User: The target is RNA polymerase subunit sigma-24 from Actinomycetes, possibly just one domain of it.

Target sequence: MAGLDELVRAAQRGDALAMQELLGLLTPYVGRLCGPIALDDGPDAAQEALIAIFRNLPRLAEPAAVFGWARAIAVREAVRVAKRSRRAVPAELAEVPAAGDPELAVDIRDVLDRLSPEHRAVLVLRDIEGLDEQTAGEVLRVPAGTVKSRLSRARKSFRKEWSR

Starting minibinder: MDRDFAERLERLVERIRRDLEDESADLDDIMDEIASLAWQIEVLSEYPGLSPEEAERFRRILDEIKRLYRERRRREE

In silico complex, binder last:
């Protein structure tokens, strides 16, 4: 099998099989990024992100950076999709999780639901992806101070939940 | 490049345990670490990054850490 760089270059040249294989490698990663940011809209956000990746792949300068480049697209698309859907959804019929859910999982989901997509994106980039504040800010196109304040607010929400 | 989430979570657990035994460590900083652990377990079990067996193990570890945190907090009241 050719290396990742060669796969990316072939996809950039228009090789349809290479593109299909590359998007297949990226799909689980994109899904893991979009899910916690867009929640119920995660699959739609992942699909939109993969479309954007497909359309913009010829502009990727360094094949070795394809996963970090795709991460930036996916996170931004997930925030955008989540903000559109939040405006469209009537709020009053939220269902209670099924009996038998672990207490921890229910509490964490409630906190995540109450955060904005922008705060969830900061959590994903900082905690899951391990990016520093400056790099996360570049991905989100906000100042590092905004990343810092969003992370602090998100963590305060978790602290309140557990101090009960 | 390193996407072994279980290994990264183990390192976070080790840091939290050390901080809980360090009487000079700030309880708010420890709570931030615990919150990060809890959040990551939830996300990585729902959006694959941990096996079901790994997720269950980390949930048990989190429960133990929460108990240790509460004991430490009571000693400082």
């Amino acid at each position: 099998m050719a290396g990742l760089d060669e796969l990316v270059r072939a996809a950039q040249r228009g090789d349809a099989l290479a593109m299909q294989e590359l998007l297949g490698l990226l799909t689980p990663y994109v899904g893991r990024l979009c899910g916690p940011i867009a929640l119920d809209d995660g699959p739609d956000a992942a699909q939109e992100a993969l479309i954007a990746i497909f359309r913009n792949l010829p502009r990727l300068a360094e094949p070795a950076a394809v996963f970090g480049w795709a991460r930036a697209i996916a996170v931004r698309e997930a925030v955008r999709v989540a903000k559109r859907s939040r405006r469209a959804v009537p709020a009053e019929l939220a269902e209670v999780p099924a009996a038998g859910d672990p207490e921890l999982a229910v509490d964490i989901r409630d906190v995540l639901d109450r955060l904005s997509p922008e705060h969830r994106a900061v959590l994903v980039l900082r905690d899951i992806e391990g990016l520093d504040e400056q790099t996360a800010g570049e991905v989100l196109r906000v100042p590092a101070g905004t990343v810092k304040s969003r992370l602090s607010r998100a963590r305060k929400s978790f602290r309140k939940e557990w101090s009960r | 490049m390193d996407r072994d989430f279980a290994e990264r979570l183990e390192r976070l657990v080790e840091r939290i345990r050390r901080d809980l035994e360090d009487e000079s460590a700030d309880l708010d900083d420890i709570m931030d670490e615990i919150a990060s652990l809890a959040w990551q377990i939830e996300v990585l079990s729902e959006y694959p990054g941990l096996s079901p067996e790994e997720a269950e193990r980390f949930r048990r570890i989190l429960d133990e850490i929460k108990r240790l945190y509460r004991e430490r907090r009571r000693r400082e009241e």

Expert: Every structure and binding effect discussed here is inferred by computation rather than observed.

User: The first candidate is A35L, in the binder's second helix, where the alanine touches the target's F158. Identify its impact on binding strength.

Expert: Predicted binding strength increases. The leucine keeps F158 and also reaches the target's R159 and W162. A larger nonpolar side chain probably fills this aromatic patch better than a methyl group can. A35L joins the running best.

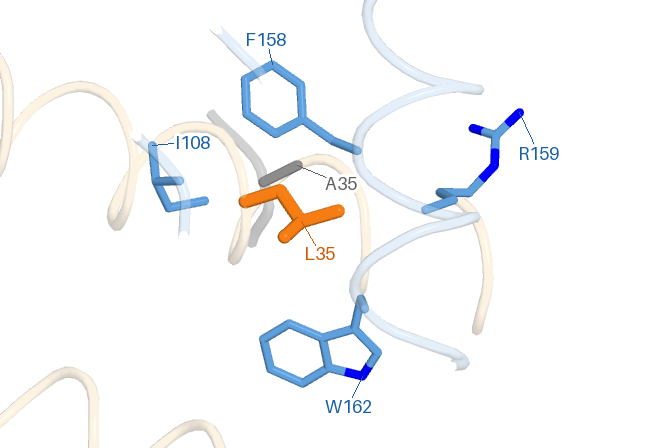
A35L beside the target's F158, R159 and W162, with the old side chain gray, the new one orange and target residues blue. These views use one predicted model apiece and draw its polar contacts as dashes; the discussion ignores those that don't recur across predictions.

User: Are R8L, A38E and Q40R together likely to hurt the interaction? The binder's R8 hydrogen-bonds to the backbone of the target's I128, A38 touches the target's I108, and Q40 rests against its D127 and I128.

Expert: Yes, they are predicted to hurt it badly, so none is kept. L8 has no stable contact, E38 still touches I108, and R40 keeps its neighbors while adding a hydrogen bond to D127's backbone. The binder's S36 loses its hydrogen bond to D127. Losing R8's bond or putting a charge against an isoleucine could each be costly, but the effects can't be separated.

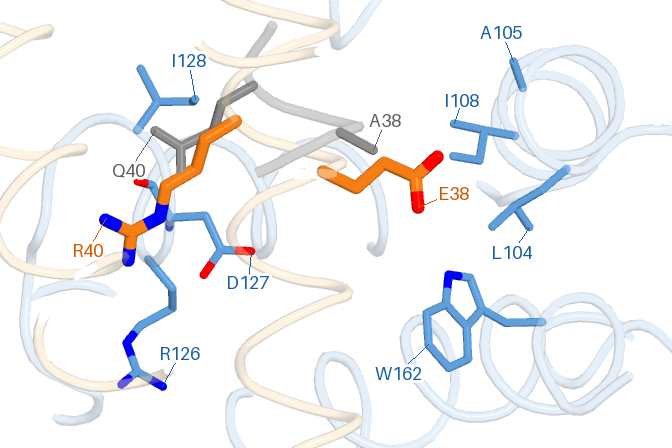
Q40R and A38E, with the target's I108, D127 and I128.

User: Tell me if P48I compromises binding. This proline, in the loop after the binder's second helix, makes a backbone hydrogen bond to the target's R32.

Expert: Yes, predicted binding is severely compromised, and proline stays. I48 has no lasting contact, and the binder's F5 and Y47 both come away from R32. Isoleucine has a backbone carbonyl too, so the trouble may be a shift in the loop's shape.

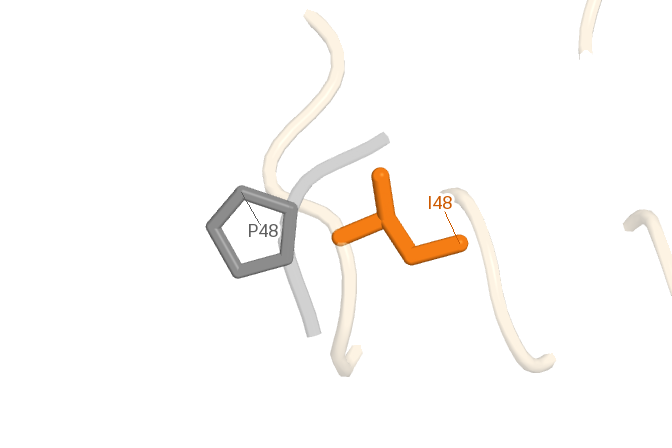
P48I, with no target residue near enough to be drawn.

User: If we make M1S, R3E and K66L, do we lose affinity? The binder's M1 lies against the target's Y29 and F67, R3 forms a salt bridge with the target's E129, and K66, in the third helix, touches the target's W162.

Expert: No, predicted affinity is about the same, and the running best stands. S1 only grazes F67, E3 loses the salt bridge, and L66 still meets W162. Those contacts at the start of the binder may be dispensable, though gains and losses could be cancelling.

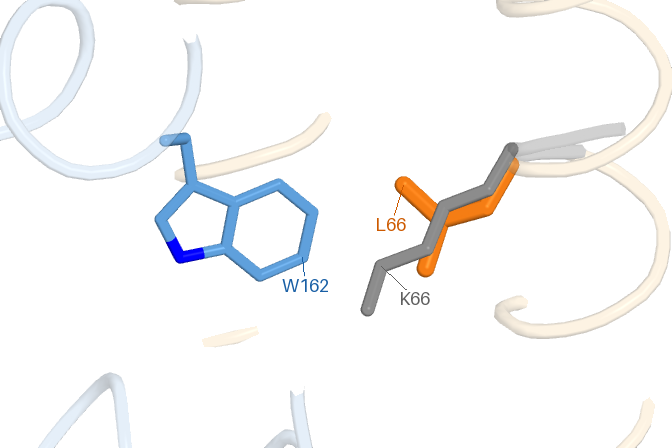
K66L beside the target's W162.

User: Say whether R3W, R8L and M31T together hurt or help. At present the binder's R3 pairs with the target's E129, R8 bonds to the backbone of its I128, and M31 lies across its R159 and W162.

Expert: They hurt, according to the prediction, and are dropped. W3 finds the target's Y29, R32 and F67, but L8 hardly reaches I128 and the short T31 only brushes R159 and W162. The new aromatic contacts apparently can't make up for what is lost.

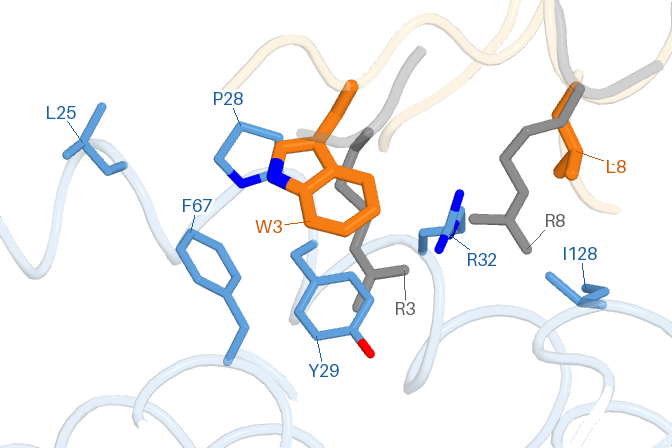
R3W and R8L, with the old binder laid onto the new pose, near the target's Y29, R32, F67 and I128.

User: The binder's F5, in its first helix, rests on the target's R32. After F5K, how well does it bind?

Expert: Less well than before, the prediction says, so F5 remains. K5 touches the target's I128 and forms a salt bridge with its E129, while the binder's D2 pairs with R32. Exposed salt bridges often contribute little, and these may be worth less than an aromatic ring against the arginine.

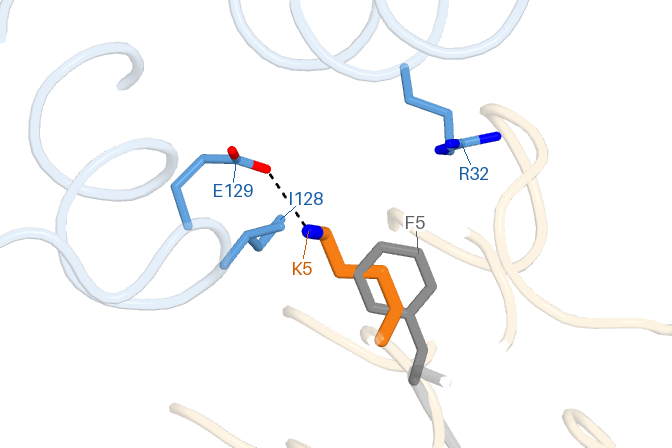
F5K with the target's R32, I128 and E129.

User: Identify the impact of V43L. This valine in the binder's second helix sits against the target's P36 and I128.

Expert: Predicted binding strength decreases sharply, and the valine is retained. Leucine keeps P36 but trades I128 for the target's L112. Both side chains are nonpolar, so shape is the likely issue: the compact valine seems to fit where the longer leucine must point elsewhere.

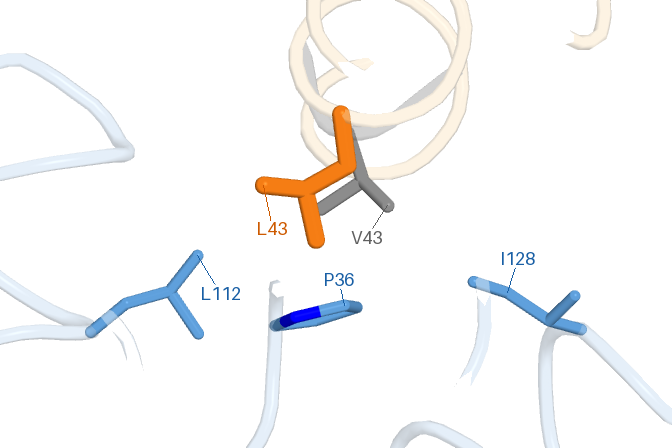
V43L among the target's P36, L112 and I128.

User: Is W39R likely to hurt the interaction? This tryptophan, midway along the binder's second helix, contacts the target's I108, L112, L123, V124, D127, I128 and F158.

Expert: No, it is actually predicted to help, and it enters the running best. R39 touches less of the target, but it keeps L123 and F158 and forms a salt bridge with D127. The binder's R8 also gains a bond to D127's backbone, and its L44 settles against I128. Arginine's nonpolar stem and charged tip seem to suit this mixed site, despite the target's positive R155 nearby.

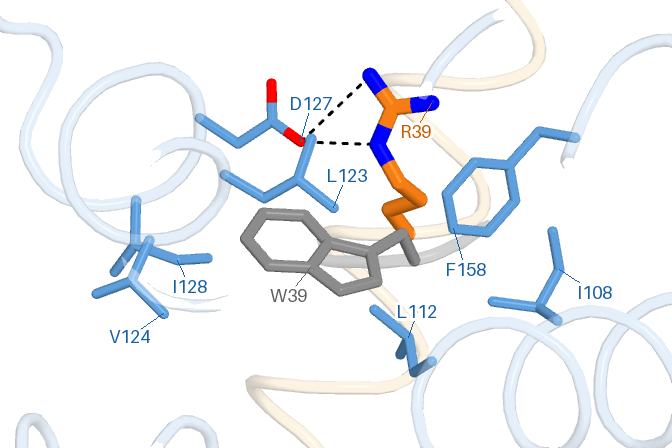
W39R with the target's L112, L123, D127, I128 and F158.

User: Tell me if R8E compromises binding. The binder's R8 now hydrogen-bonds to the backbone of both D127 and I128 on the target.

Expert: Yes, modelled binding is heavily compromised, so R8 stays. E8 finds no steady partner, and the binder's S36 and Y47 lose their hydrogen bonds to the target, though new salt bridges appear elsewhere. Arginine can donate hydrogen bonds to backbone carbonyls, which neither glutamate nor the earlier leucine can do. The target's acidic D127 and E129 may also repel glutamate.

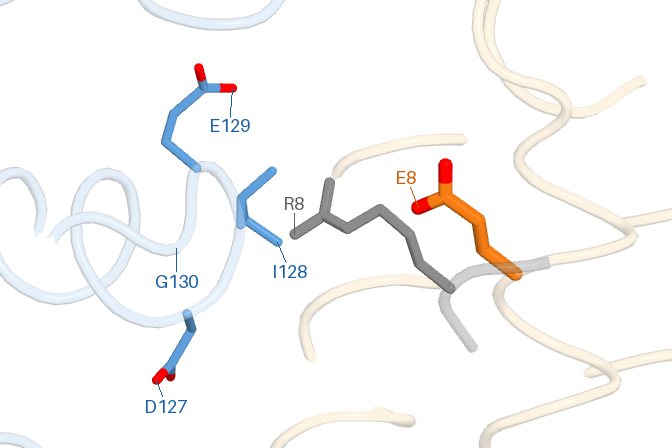
R8E near the target's D127, I128 and E129.

User: If we make L44Y, do we lose affinity? The leucine, near the end of the binder's second helix, touches the target's I128.

Expert: Yes, predicted affinity falls steeply, and the change is discarded. Y44 lies against the target's R32 instead and hydrogen-bonds to its backbone. Meanwhile the binder's R8, S36 and Q40 all lose contacts with the target's D127, suggesting that the ring disturbs how the binder sits.

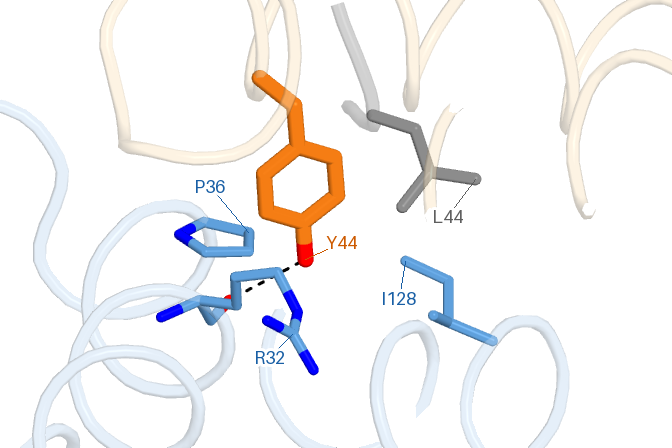
L44Y with the target's R32, P36 and I128.

User: Say whether K66L on its own hurts or helps. The binder's lysine lies against the target's W162.

Expert: It is predicted to hurt greatly, and the running best is unchanged. The complex has no reliable modelled arrangement, so there are no trustworthy contacts to explain the result. Leucine against tryptophan is reasonable chemistry, and an earlier combination containing it came out about even, so context may matter.

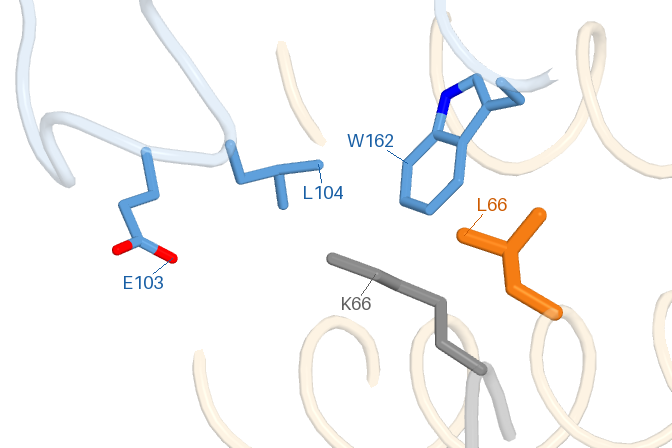
K66L near the target's E103, L104 and W162.

User: After L44M, which replaces the binder's leucine resting on the target's I128, how well does it bind?

Expert: Far less well in the prediction, so L44 is kept. Methionine still touches I128, and the only contact lost is between the binder's F5 and that same residue. This hardly explains so large a drop, though together with the tyrosine result it suggests a preference for leucine's shape.

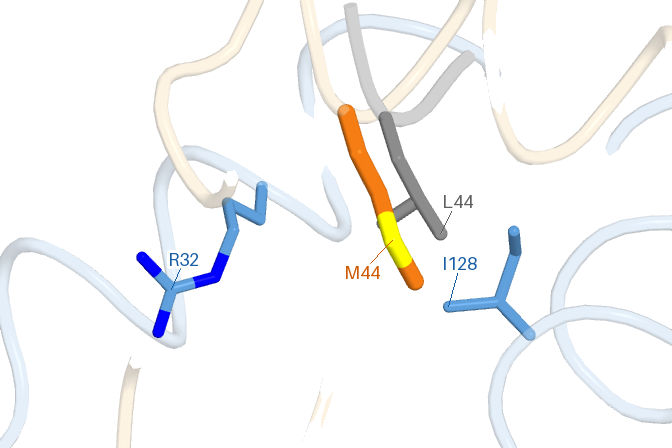
L44M beside the target's R32 and I128.

User: Identify the impact of R3E, P48F and L68R. In the running best, the binder's R3 and L68 have no stable target contact, and P48 only skims the target's R32.

Expert: Predicted binding strength is essentially unaffected, and none is carried forward. E3 and R68 stay clear of the target. F48 lies against the target's R32 and I128, while the binder's F5 loses both. One ring seems to stand in for the other, which may be why phenylalanine is tolerated here when isoleucine, making no contact, is not.

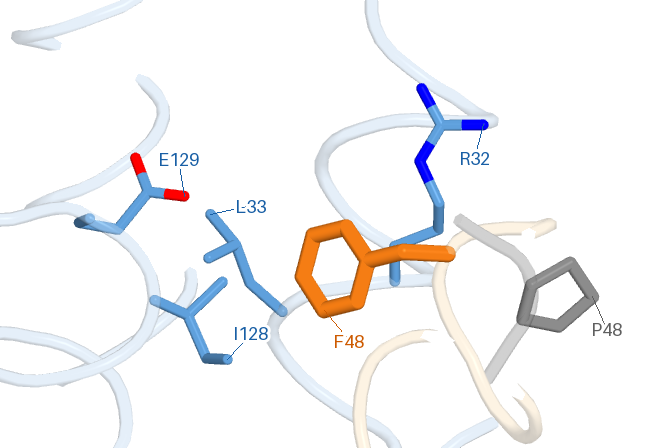
P48F with the target's R32, L33, I128 and E129.

User: Is K66M likely to hurt the interaction? It replaces the binder's lysine that touches the target's W162.

Expert: Yes, it is predicted to hurt a great deal, and it is set aside. As with leucine alone, the binder can't be placed on the target with confidence, so the cause is uncertain.

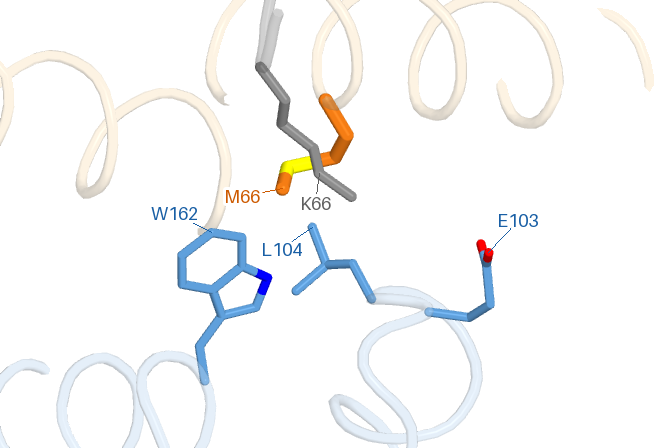
K66M near the target's E103, L104 and W162.

User: Tell me if D28V, E42Y and K66L together compromise binding. The binder's D28 just brushes the target's R159. E42 touches the target's A105, I108 and R109, forming a salt bridge with R109, and K66 touches its W162.

Expert: They don't; they greatly strengthen predicted binding, and all three join the running best. V28 rests on R159, Y42 spreads over the target's I108, R109 and L112, and L66 keeps W162. The binder's P48 also regains its backbone bond to the target's R32. Covering nonpolar surface, including the arginine stems, plausibly outweighs the lost salt bridge. No single change can take the credit, and K66L alone does poorly in the predictions.

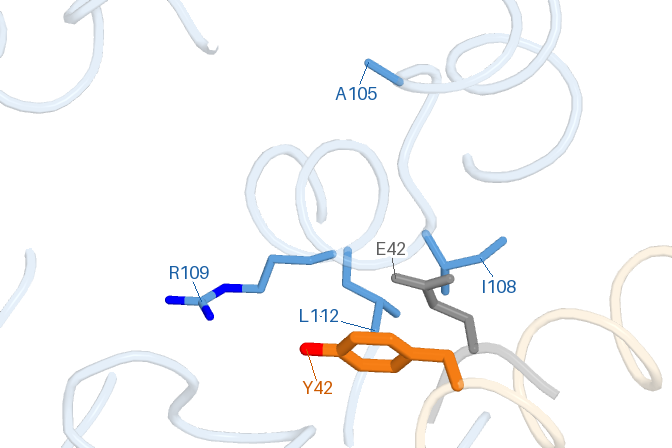
E42Y with the target's A105, I108, R109 and L112.

User: If we make D2S, R15K and P48F, do we lose affinity? The binder's D2 and R15 have no steady target contacts, while P48 has its backbone bond to the target's R32.

Expert: No, computed affinity is roughly kept, and the running best stays as it is. S2 and K15 remain off the target. F48 again meets the target's R32 and I128 as the binder's F5 leaves R32, which looks like another even trade.

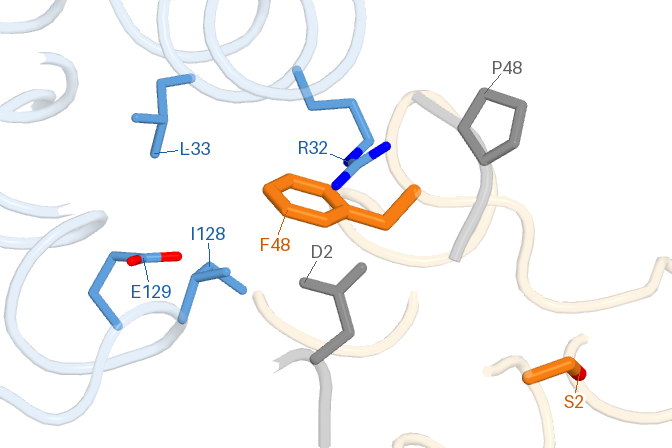
P48F and D2S, with the target's R32, I128 and E129.

User: Say whether R15K alone hurts or helps. This arginine in the binder's first helix has no lasting contact with the target.

Expert: Neither, by the prediction, so R15 remains. Lysine makes no steady contact either, and keeping the same charge away from the interface would be expected to matter little.

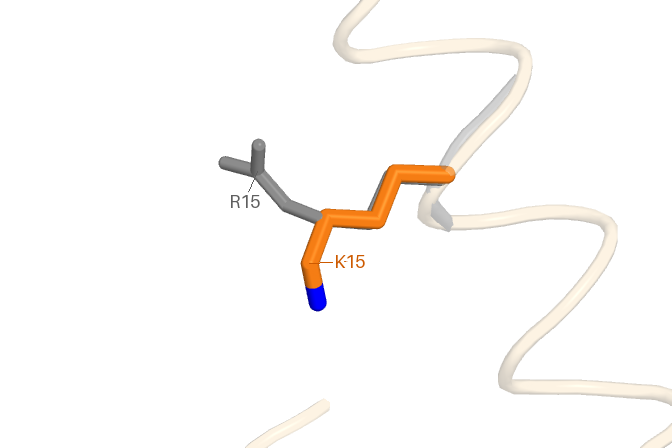
R15K, with no target residue close enough to appear.

User: Which design is best overall, and what does this target want from a binder?

Expert: The best carries D28V, A35L, W39R, E42Y and K66L. It is predicted to bind far better than the start, with a confidently modelled interface.

Final sequence: MDRDFAERLERLVERIRRDLEDESADLVDIMDEILSLARQIYVLSEYPGLSPEEAERFRRILDEILRLYRERRRREE

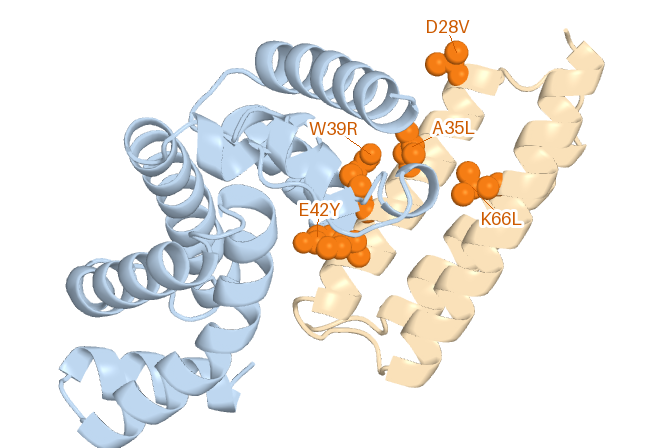
The whole final complex, with the target pale blue, the binder pale orange and side chains that differ from the start as orange spheres.

The predictions favor a binder whose second helix carries most of the interface. The target's F158, R159 and W162 suit nonpolar partners, most clearly the binder's L35, with M31 alongside. Binder V28 and L66 add to that patch and Y42 covers the target's I108, R109 and L112, though these three are supported only as a set.

Around the target's D127 and I128, the predictions favor arginines on the binder: R39 for a salt bridge and R8 for backbone hydrogen bonds, accompanied by S36 and Q40. Binder V43 and L44 supply the nonpolar shapes preferred against I128. The target's R32 is met by the rings of binder F5 and Y47 and by the backbone of P48.

On the binder, the predictions argue against removing R8, putting lysine at 5 or isoleucine at 48, lengthening V43 to leucine, replacing L44 with tyrosine or methionine, and making 66 leucine or methionine in isolation. A well-placed side chain appears to matter more here than simply touching more of the target.